The target was a WYL domain-containing protein from Kiritimatiellota, possibly a single domain of it.

Target sequence: MIEQMLRQAVLGKNLIEFDYQGGTKVVEPHMVAHNMQGHILLSAWFVRGDRKFNEEGWQEYMLAGISKLKILPETFPKARFGYNPMDDRKYANIQFCL

The binder was a nanobody, with starting sequence: QVKLQQSGGGLVQPGGSLRLSCAASESISGFYFMGWYRQAPGNQRELVATINSRGYIFYADSVKGRFTISRDNAKNTVYLQMNNLEPGDTAVYYCNLKVLTRGYGLIDYWGQGTQVTVSS

Predicted structure:
Amino acid sequence: MIEQMLRQAVLGKNLIEFDYQGGTKVVEPHMVAHNMQGHILLSAWFVRGDRKFNEEGWQEYMLAGISKLKILPETFPKARFGYNPMDDRKYANIQFCL
Amino acid sequence: QVKLQQSGGGLVQPGGSLRLSCAASESISGFYFMGWYRQAPGNQRELVATINSRGYIFYADSVKGRFTISRDNAKNTVYLQMNNLEPGDTAVYYCNLKVLTRGYGLIDYWGQGTQVTVSS
């Protein structure tokens, strides 16, 4: 369910809103992938919301920690600078991406 | 277009072993990810095992220690050795090869599926 929504948002380039670790985040979702430890991560660009210390630009969110996911009508035009899905030292698998 | 031909499934008793094969119509050395997924009736397709272009391997927790993914680039074939099979491993198994194209497009190639049934 959440994975299907994330696929829609990544491919449609929609911003998403969700709760994570007690705060609300609005991000540009770029990729869902497994890391080398087997956790499923959302790689996204932080736009606004409840900002944690040093939370700017590229962030990775564990899918298991995401709740209240909402696809926003707001869109972004293209991948942010620094987007690197080709870094095969980080990802055991990419499920979907820009 | 790459075609993937799967083989090796079947009916086996609990504790048994099977080896799945996935032969590609082209060289597999150019694929970014190679892997196996499975789908039981009424469930979503789930990741079982992958090997990436650098040779790093991931296994789902449910199969770790029992399943082994491998590849043979000379035969353009990816394998899944499944040992100590349990009834919960019953599913259709799909091989999947992924390439990442210019513009960051991810292209998936899927095999036709192979039924694995573990029952007494």
């Amino acid at each position: 369910m959440i994975e299907q929504m994330l696929r829609q948002a990544v491919l449609g380039k929609n911003l998403i809103e969700f709760d994570y670790q007690g705060g609300t985040k609005v991000v540009e979702p770029h990729m869902v992938a497994h890391n080398m430890q087997g956790h499923i991560l959302l790689s996204a660009w932080f736009v606004r919301g409840d900002r944690k210390f040093n939370e700017e630009g590229w962030q990775e969110y564990m899918l298991a920690g995401i709740s209240k996911l909402k696809i926003l009508p707001e869109t972004f035009p293209k991948a942010r600078f620094g987007y690197n899905p080709m870094d095969d030292r980080k990802y055991a698998n990419i499920q979907f991406c820009l | 277009q790459v075609k993937l031909q799967q083989s090796g499934g079947g009916l086996v008793q609990p504790g048994g072993s099977l080896r799945l094969s996935c032969a590609a119509s082209e060289s597999i050395s150019g694929f970014y990810f190679m892997g196996w997924y499975r789908q039981a009736p009424g469930n979503q397709r789930e990741l079982v095992a992958t090997i990436n272009s650098r040779g790093y391997i991931f296994y789902a927790d449910s199969v770790k220690g029992r399943f082994t993914i491998s590849r043979d680039n000379a035969k353009n074939t990816v394998y899944l050795q499944m040992n100590n099979l349990e009834p919960g491993d019953t599913a259709v198994y799909y091989c999947n090869l992924k390439v990442l194209t210019r513009g960051y497009g991810l292209i998936d190639y899927w095999g036709q599926g192979t039924q694995v049934t573990v029952s007494s």

The target's site combined strand residues, including His34 and Ala92 to Ile94, with loop residues such as Met36, Pro85, Met86, Asp88 and Arg89. Numbering is sequential along each chain, following no antibody convention, and all substitutions were in the binder. Every structure and binding change was computed, not measured.

## Round 1

The substitutions p.Phe58Met/p.Leu100Ile altered a CDR2 ring lying against target Gly38 and Ala92, and a CDR3 residue against Pro85 and Met86. The predicted effect was positive, and the variant became the running best. Met58 met target His34 and Ala92, Ile100 kept its predecessor's partners, and binder Tyr32 lost hydrogen bonds to the target backbone at Pro85 to Asp87. Flexible methionine or branched isoleucine may have fitted more closely.

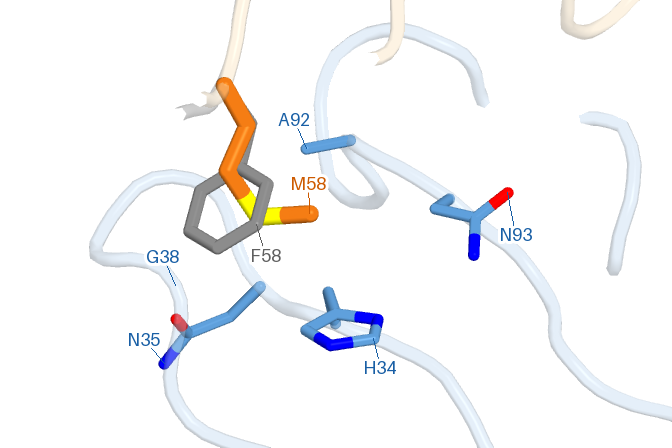
The p.Phe58Met substitution near target His34, Gly38 and Ala92, with the old side chain gray, the new orange and target residues blue. In every panel, a dashed line is a polar contact in that particular model; a bond that most other predictions lack is treated as absent in the text.

## Round 2

In p.Phe33Tyr/p.Met58Phe, CDR1's Phe33, packed along target Tyr91 to Ile94, gained a hydroxyl, while Met58, beside His34 and Ala92, reverted. This variant was less likely to bind, by the model. Tyr33 added a hydrogen bond to the target's Pro85 backbone, but Phe58 exchanged Ala92 for Gly38. The bond perhaps failed to repay the cost of burying a hydroxyl or of altered packing.

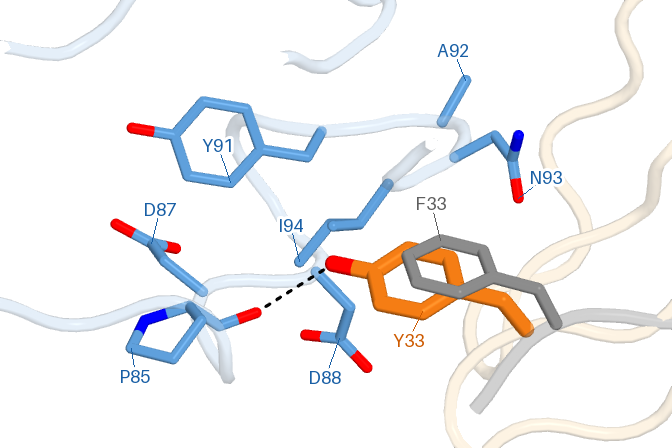
The p.Phe33Tyr substitution with target Pro85 and Tyr91 to Ile94.

## Round 3

Next, p.Tyr32Thr/p.Met58Asn placed small polar residues where CDR1 touched target Met86 and CDR2 touched His34 and Ala92. The pair was predicted to be severely damaging. No reliable binding arrangement emerged; asparagine may have lacked methionine's nonpolar reach.

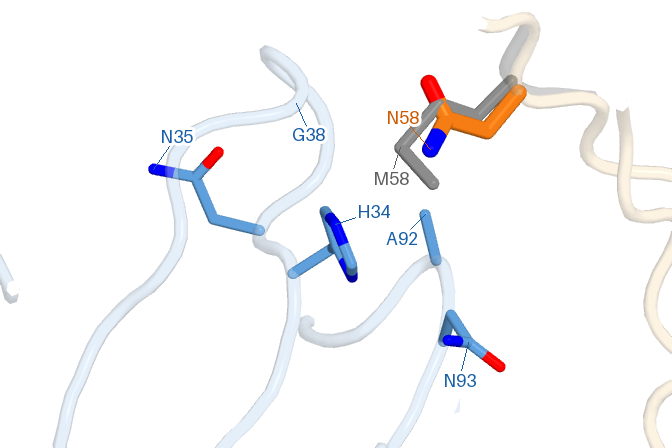
The p.Met58Asn variant laid onto the earlier pose, near target His34 and Ala92.

## Round 4

Within CDR3, p.Lys98Arg/p.Ile100Leu changed a lysine grazing target Asn93 to Gln95 and the isoleucine against Pro85 and Met86. The predicted effect was strongly negative, leaving the pose uncertain. Since the starting design had docked with Leu100, arginine's bulkier tip was a plausible contributor.

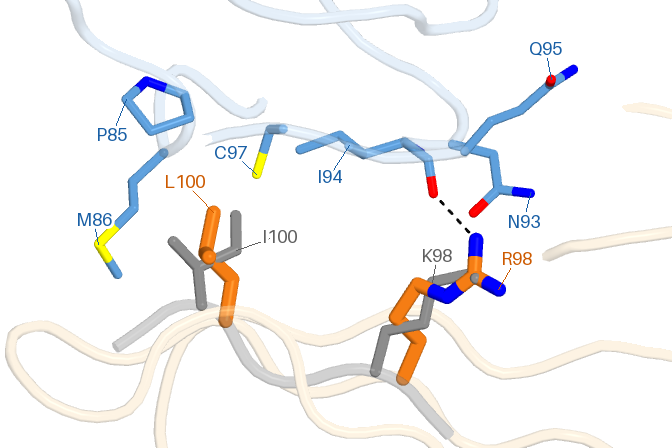
The p.Lys98Arg/p.Ile100Leu substitutions with target Pro85, Met86 and Asn93 to Gln95.

## Round 5

The pair p.Tyr32Thr/p.Phe33Leu removed neighboring CDR1 rings, which rested on target Met86 and on Tyr91 to Ile94, respectively. Binding became far less likely, by the model, which could not place the nanobody convincingly. Losing a broad aromatic face may have mattered, although Thr32 was equally suspect.

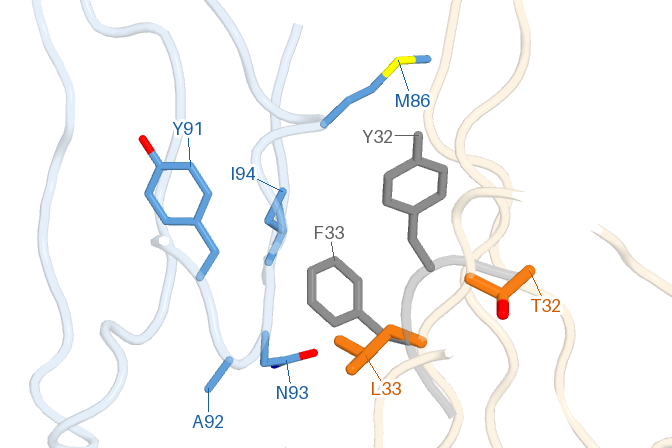
The p.Tyr32Thr/p.Phe33Leu variant laid onto the earlier pose, near target Met86 and Tyr91 to Ile94.

## Round 6

In CDR2, p.Ser53Glu/p.Arg54Lys replaced a serine hydrogen-bonded to target Asp88 and an arginine lying against Asp88 and the like-charged Arg89. The predicted effect was heavily negative. No dependable pose remained, possibly because glutamate brought a repelling charge toward Asp88.

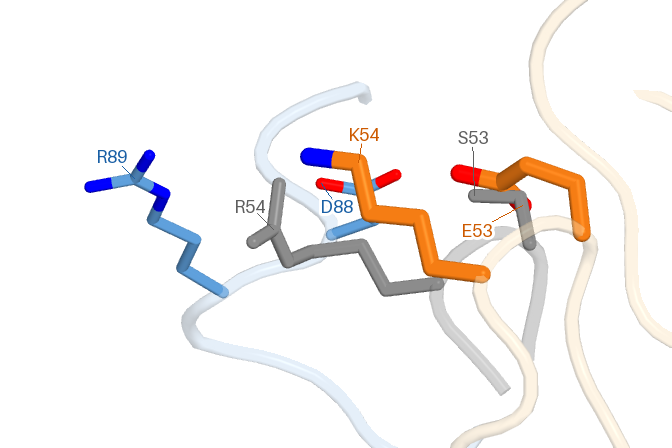
The p.Ser53Glu/p.Arg54Lys variant laid onto the earlier pose, beside target Asp88 and Arg89.

## Round 7

With p.Ile100Val/p.Gly105Leu, CDR3 lost a carbon against target Pro85 and Met86 and gained bulk where glycine skimmed Cys97 and Leu98. These changes were predicted to be very damaging. The docking was unresolved; valine may have left a gap, or leucine may have crowded the loop.

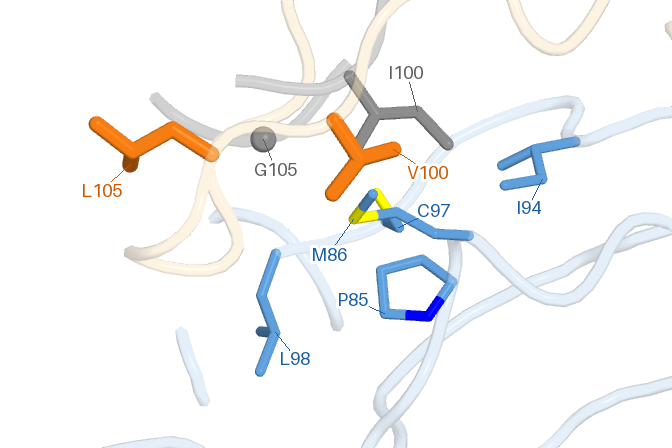
The p.Ile100Val/p.Gly105Leu substitutions with target Pro85, Met86, Cys97 and Leu98.

## Round 8

The substitutions p.Tyr32Met/p.Tyr56Phe replaced tyrosines resting on target Met86 and, in CDR2, on target Met36. The combination was predicted to be advantageous and became the running best. Met32 additionally reached target Asp88, and Phe56 added Ala92. A ring without a hydroxyl plausibly suited the nonpolar Met36 and Ala92, though neither change was tested alone.

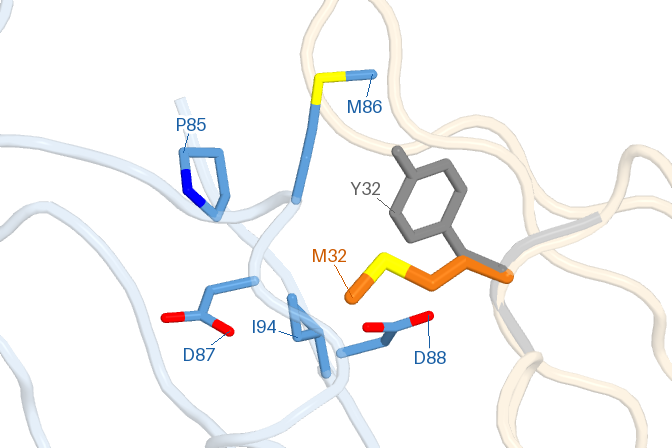
The p.Tyr32Met substitution with target Pro85 to Asp88.

## Round 9

In p.Phe56Ile/p.Leu106Tyr, the ring against target Met36 and Ala92 became aliphatic, and the CDR3 leucine against Ile94 became aromatic. The model judged binding much less likely and offered no trustworthy pose. Both positions may have depended on shape as well as hydrophobicity.

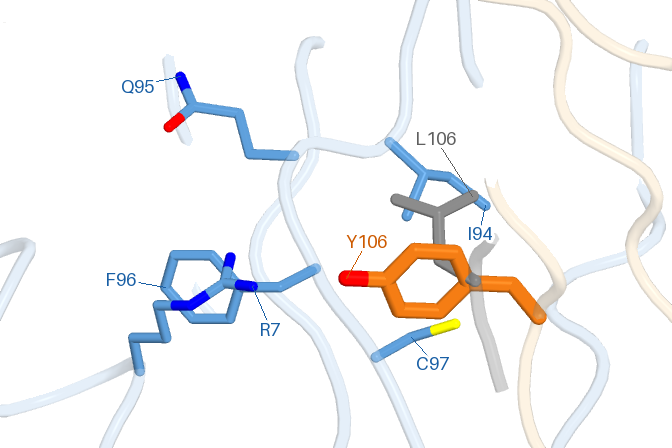
The p.Leu106Tyr substitution with target Arg7 and Ile94 to Cys97.

## Round 10

The pair p.Met34Arg/p.Tyr104Val changed CDR1 and CDR3 residues that had no consistent target partner. It was predicted to be tolerated, and the running best stood. Neither replacement made steady contact, which probably explained the indifference.

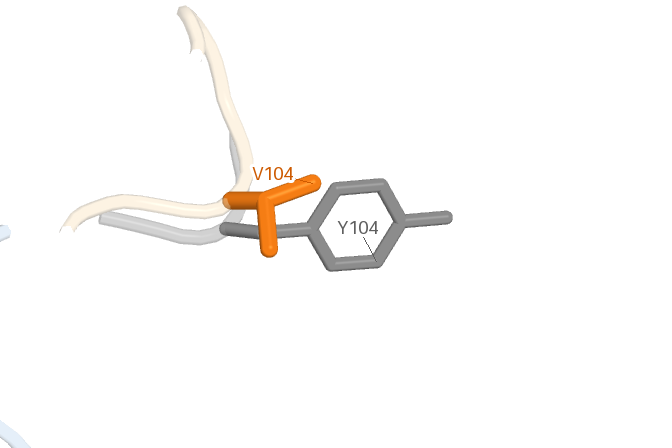
The p.Tyr104Val substitution, with no target residue near enough to draw.

## Round 11

Through p.Phe33Trp/p.Thr50Trp, tryptophans replaced the ring along target Tyr91 to Ile94 and the CDR2 threonine against Asn93. The predicted effect was sharply negative. The complex could not be modelled with confidence, perhaps because the indoles overfilled the space around target Asn93.

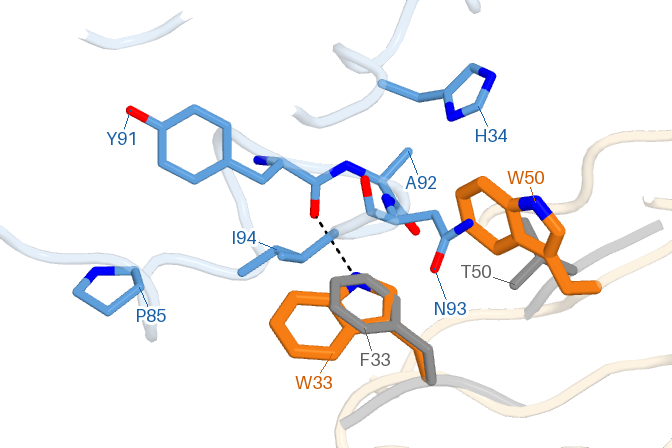
The p.Phe33Trp/p.Thr50Trp substitutions with target His34 and Tyr91 to Ile94.

## Round 12

The substitutions p.Phe33Leu/p.Leu106Ile altered residues that shared target Ile94, with Phe33 also covering Tyr91 to Asn93. The variant was far less likely to bind, by the model. It docked differently, with Leu33 on target Met36 and Ala92, and Ile106 only brushing His34 and Gly38. Packing around Ile94 may have anchored the earlier orientation.

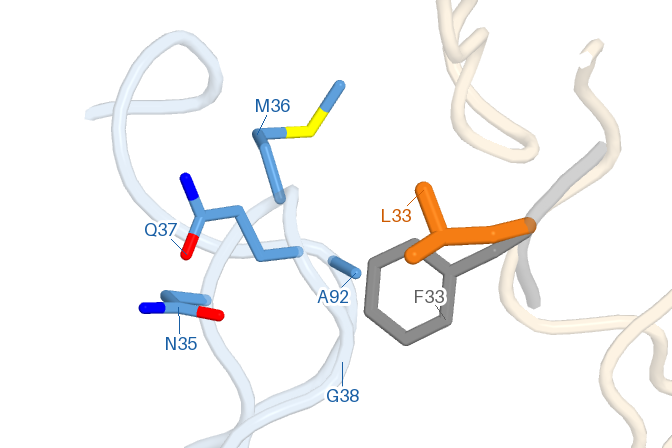
The p.Phe33Leu substitution near target Met36 and Ala92, with the old binder laid onto the new pose.

## Round 13

In CDR1, p.Met32Asn/p.Met34Arg replaced one methionine touching target Met86 and Asp88 and another without a steady partner. The predicted effect was positive, and both entered the running best. Asn32 merely grazed Met86, Arg34 made no lasting contact, and binder Phe33 lost target Tyr91. The contacts did not explain the gain.

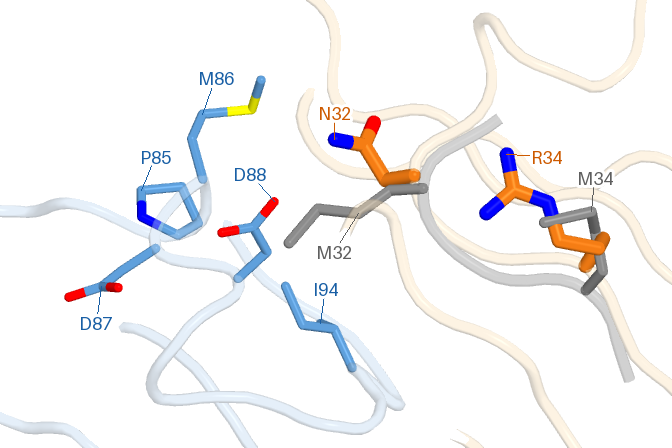
The p.Met32Asn/p.Met34Arg substitutions with target Pro85 to Asp88.

## Round 14

Next came p.Phe33Met/p.Ile100Leu, at the ring on target Ala92 to Ile94 and the isoleucine on Pro85, Met86 and Ile94. The pair was predicted to be highly damaging. Leu100 kept those partners, whereas Met33 lost Ala92, suggesting that a slender chain covered the strand less well than a ring.

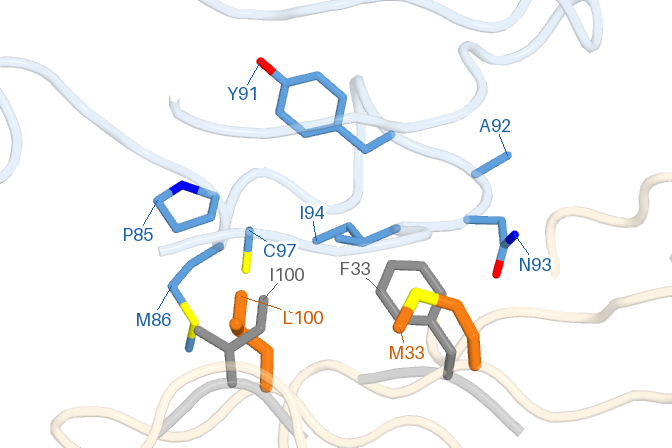
The p.Phe33Met/p.Ile100Leu substitutions with target Pro85, Met86 and Ala92 to Ile94.

## Round 15

In p.Arg54Lys/p.Met58Tyr, CDR2 changed where it met target Asp88 and Arg89, and where it met His34 and Ala92. The predicted effect was strongly negative. Lys54 retained only the like-charged Arg89, while Tyr58 left His34 and reached Met36 and Gly38. Despite gains elsewhere, including a hydrogen bond from binder Tyr37 to target Asn93, binder Thr50 and Phe56 lost their packing. The tyrosine at 58 may have displaced them.

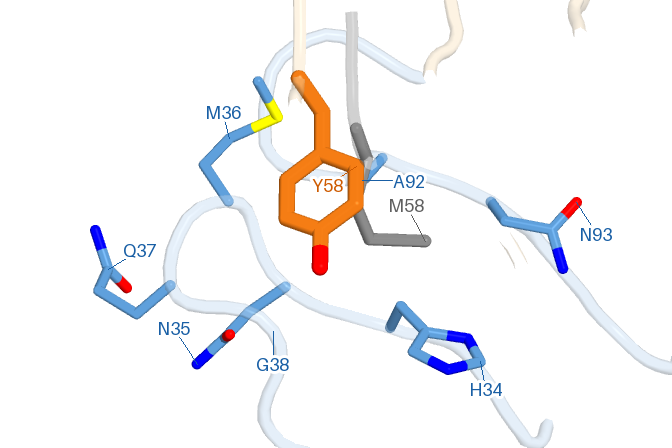
The p.Met58Tyr substitution with target His34, Met36, Gly38 and Ala92.

## Round 16

The reversions p.Phe56Tyr/p.Met58Phe affected residues that shared target Ala92 and touched Met36 and His34, respectively. Binding was less likely, by the model. Tyr56 kept Met36, and Phe58 lay on His34 and Gly38, but both lost Ala92, a plausible cause of the decline.

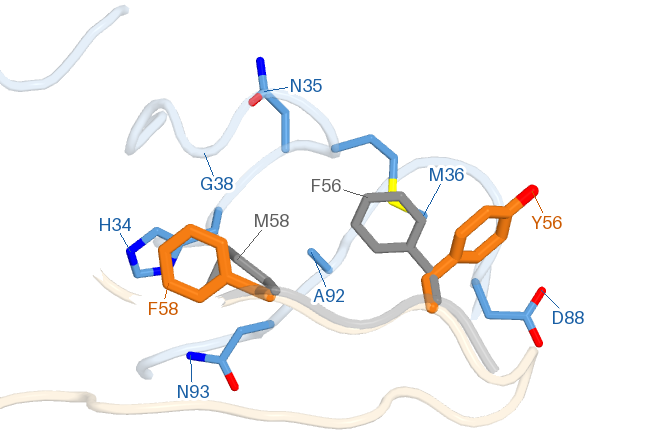
The p.Phe56Tyr/p.Met58Phe substitutions with target His34, Met36, Gly38 and Ala92.

## The resulting design

The overall best, from round 13, carried p.Tyr32Asn/p.Met34Arg/p.Tyr56Phe/p.Phe58Met/p.Leu100Ile. It had a confidently modelled interface and was predicted to be far more likely to bind than the start.

Final sequence: QVKLQQSGGGLVQPGGSLRLSCAASESISGFNFRGWYRQAPGNQRELVATINSRGFIMYADSVKGRFTISRDNAKNTVYLQMNNLEPGDTAVYYCNLKVITRGYGLIDYWGQGTQVTVSS

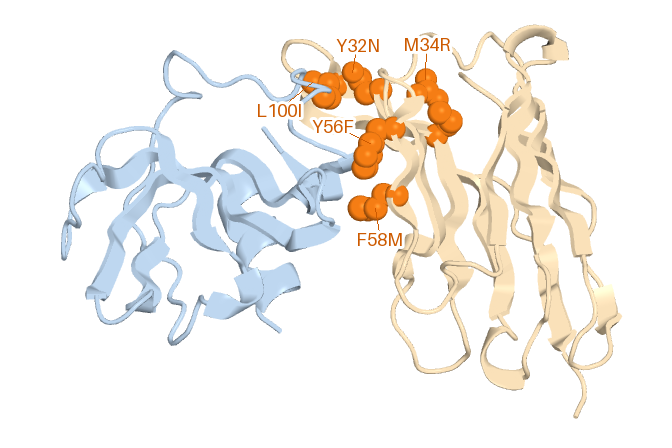
The final complex, with the target pale blue, the binder pale orange and side chains differing from the start as orange spheres.

## What the target wanted

The predictions favored close nonpolar packing: binder Phe33 along target Ala92 to Ile94, Phe56 on Met36 and Ala92, flexible Met58 on His34 and Ala92, Ile100 on Pro85, Met86 and Ile94, and Leu106 on Ile94. They also favored retaining small Thr50 against target Asn93, and Ser53 and Arg54 beside Asp88. Binder Asn52, never varied, hydrogen-bonded to the target backbone at Asp88 and Tyr91. Binder positions 34 and 104 appeared permissive, and 32 needed little contact, though both Thr32 variants fared badly.

The predictions disfavored replacing Phe33, putting a ring or asparagine at 58, adding bulk at binder positions 50, 98, 105 or 106, and placing an acid or a shorter base beside target Asp88. Because substitutions always came in pairs, each preference remained an inference.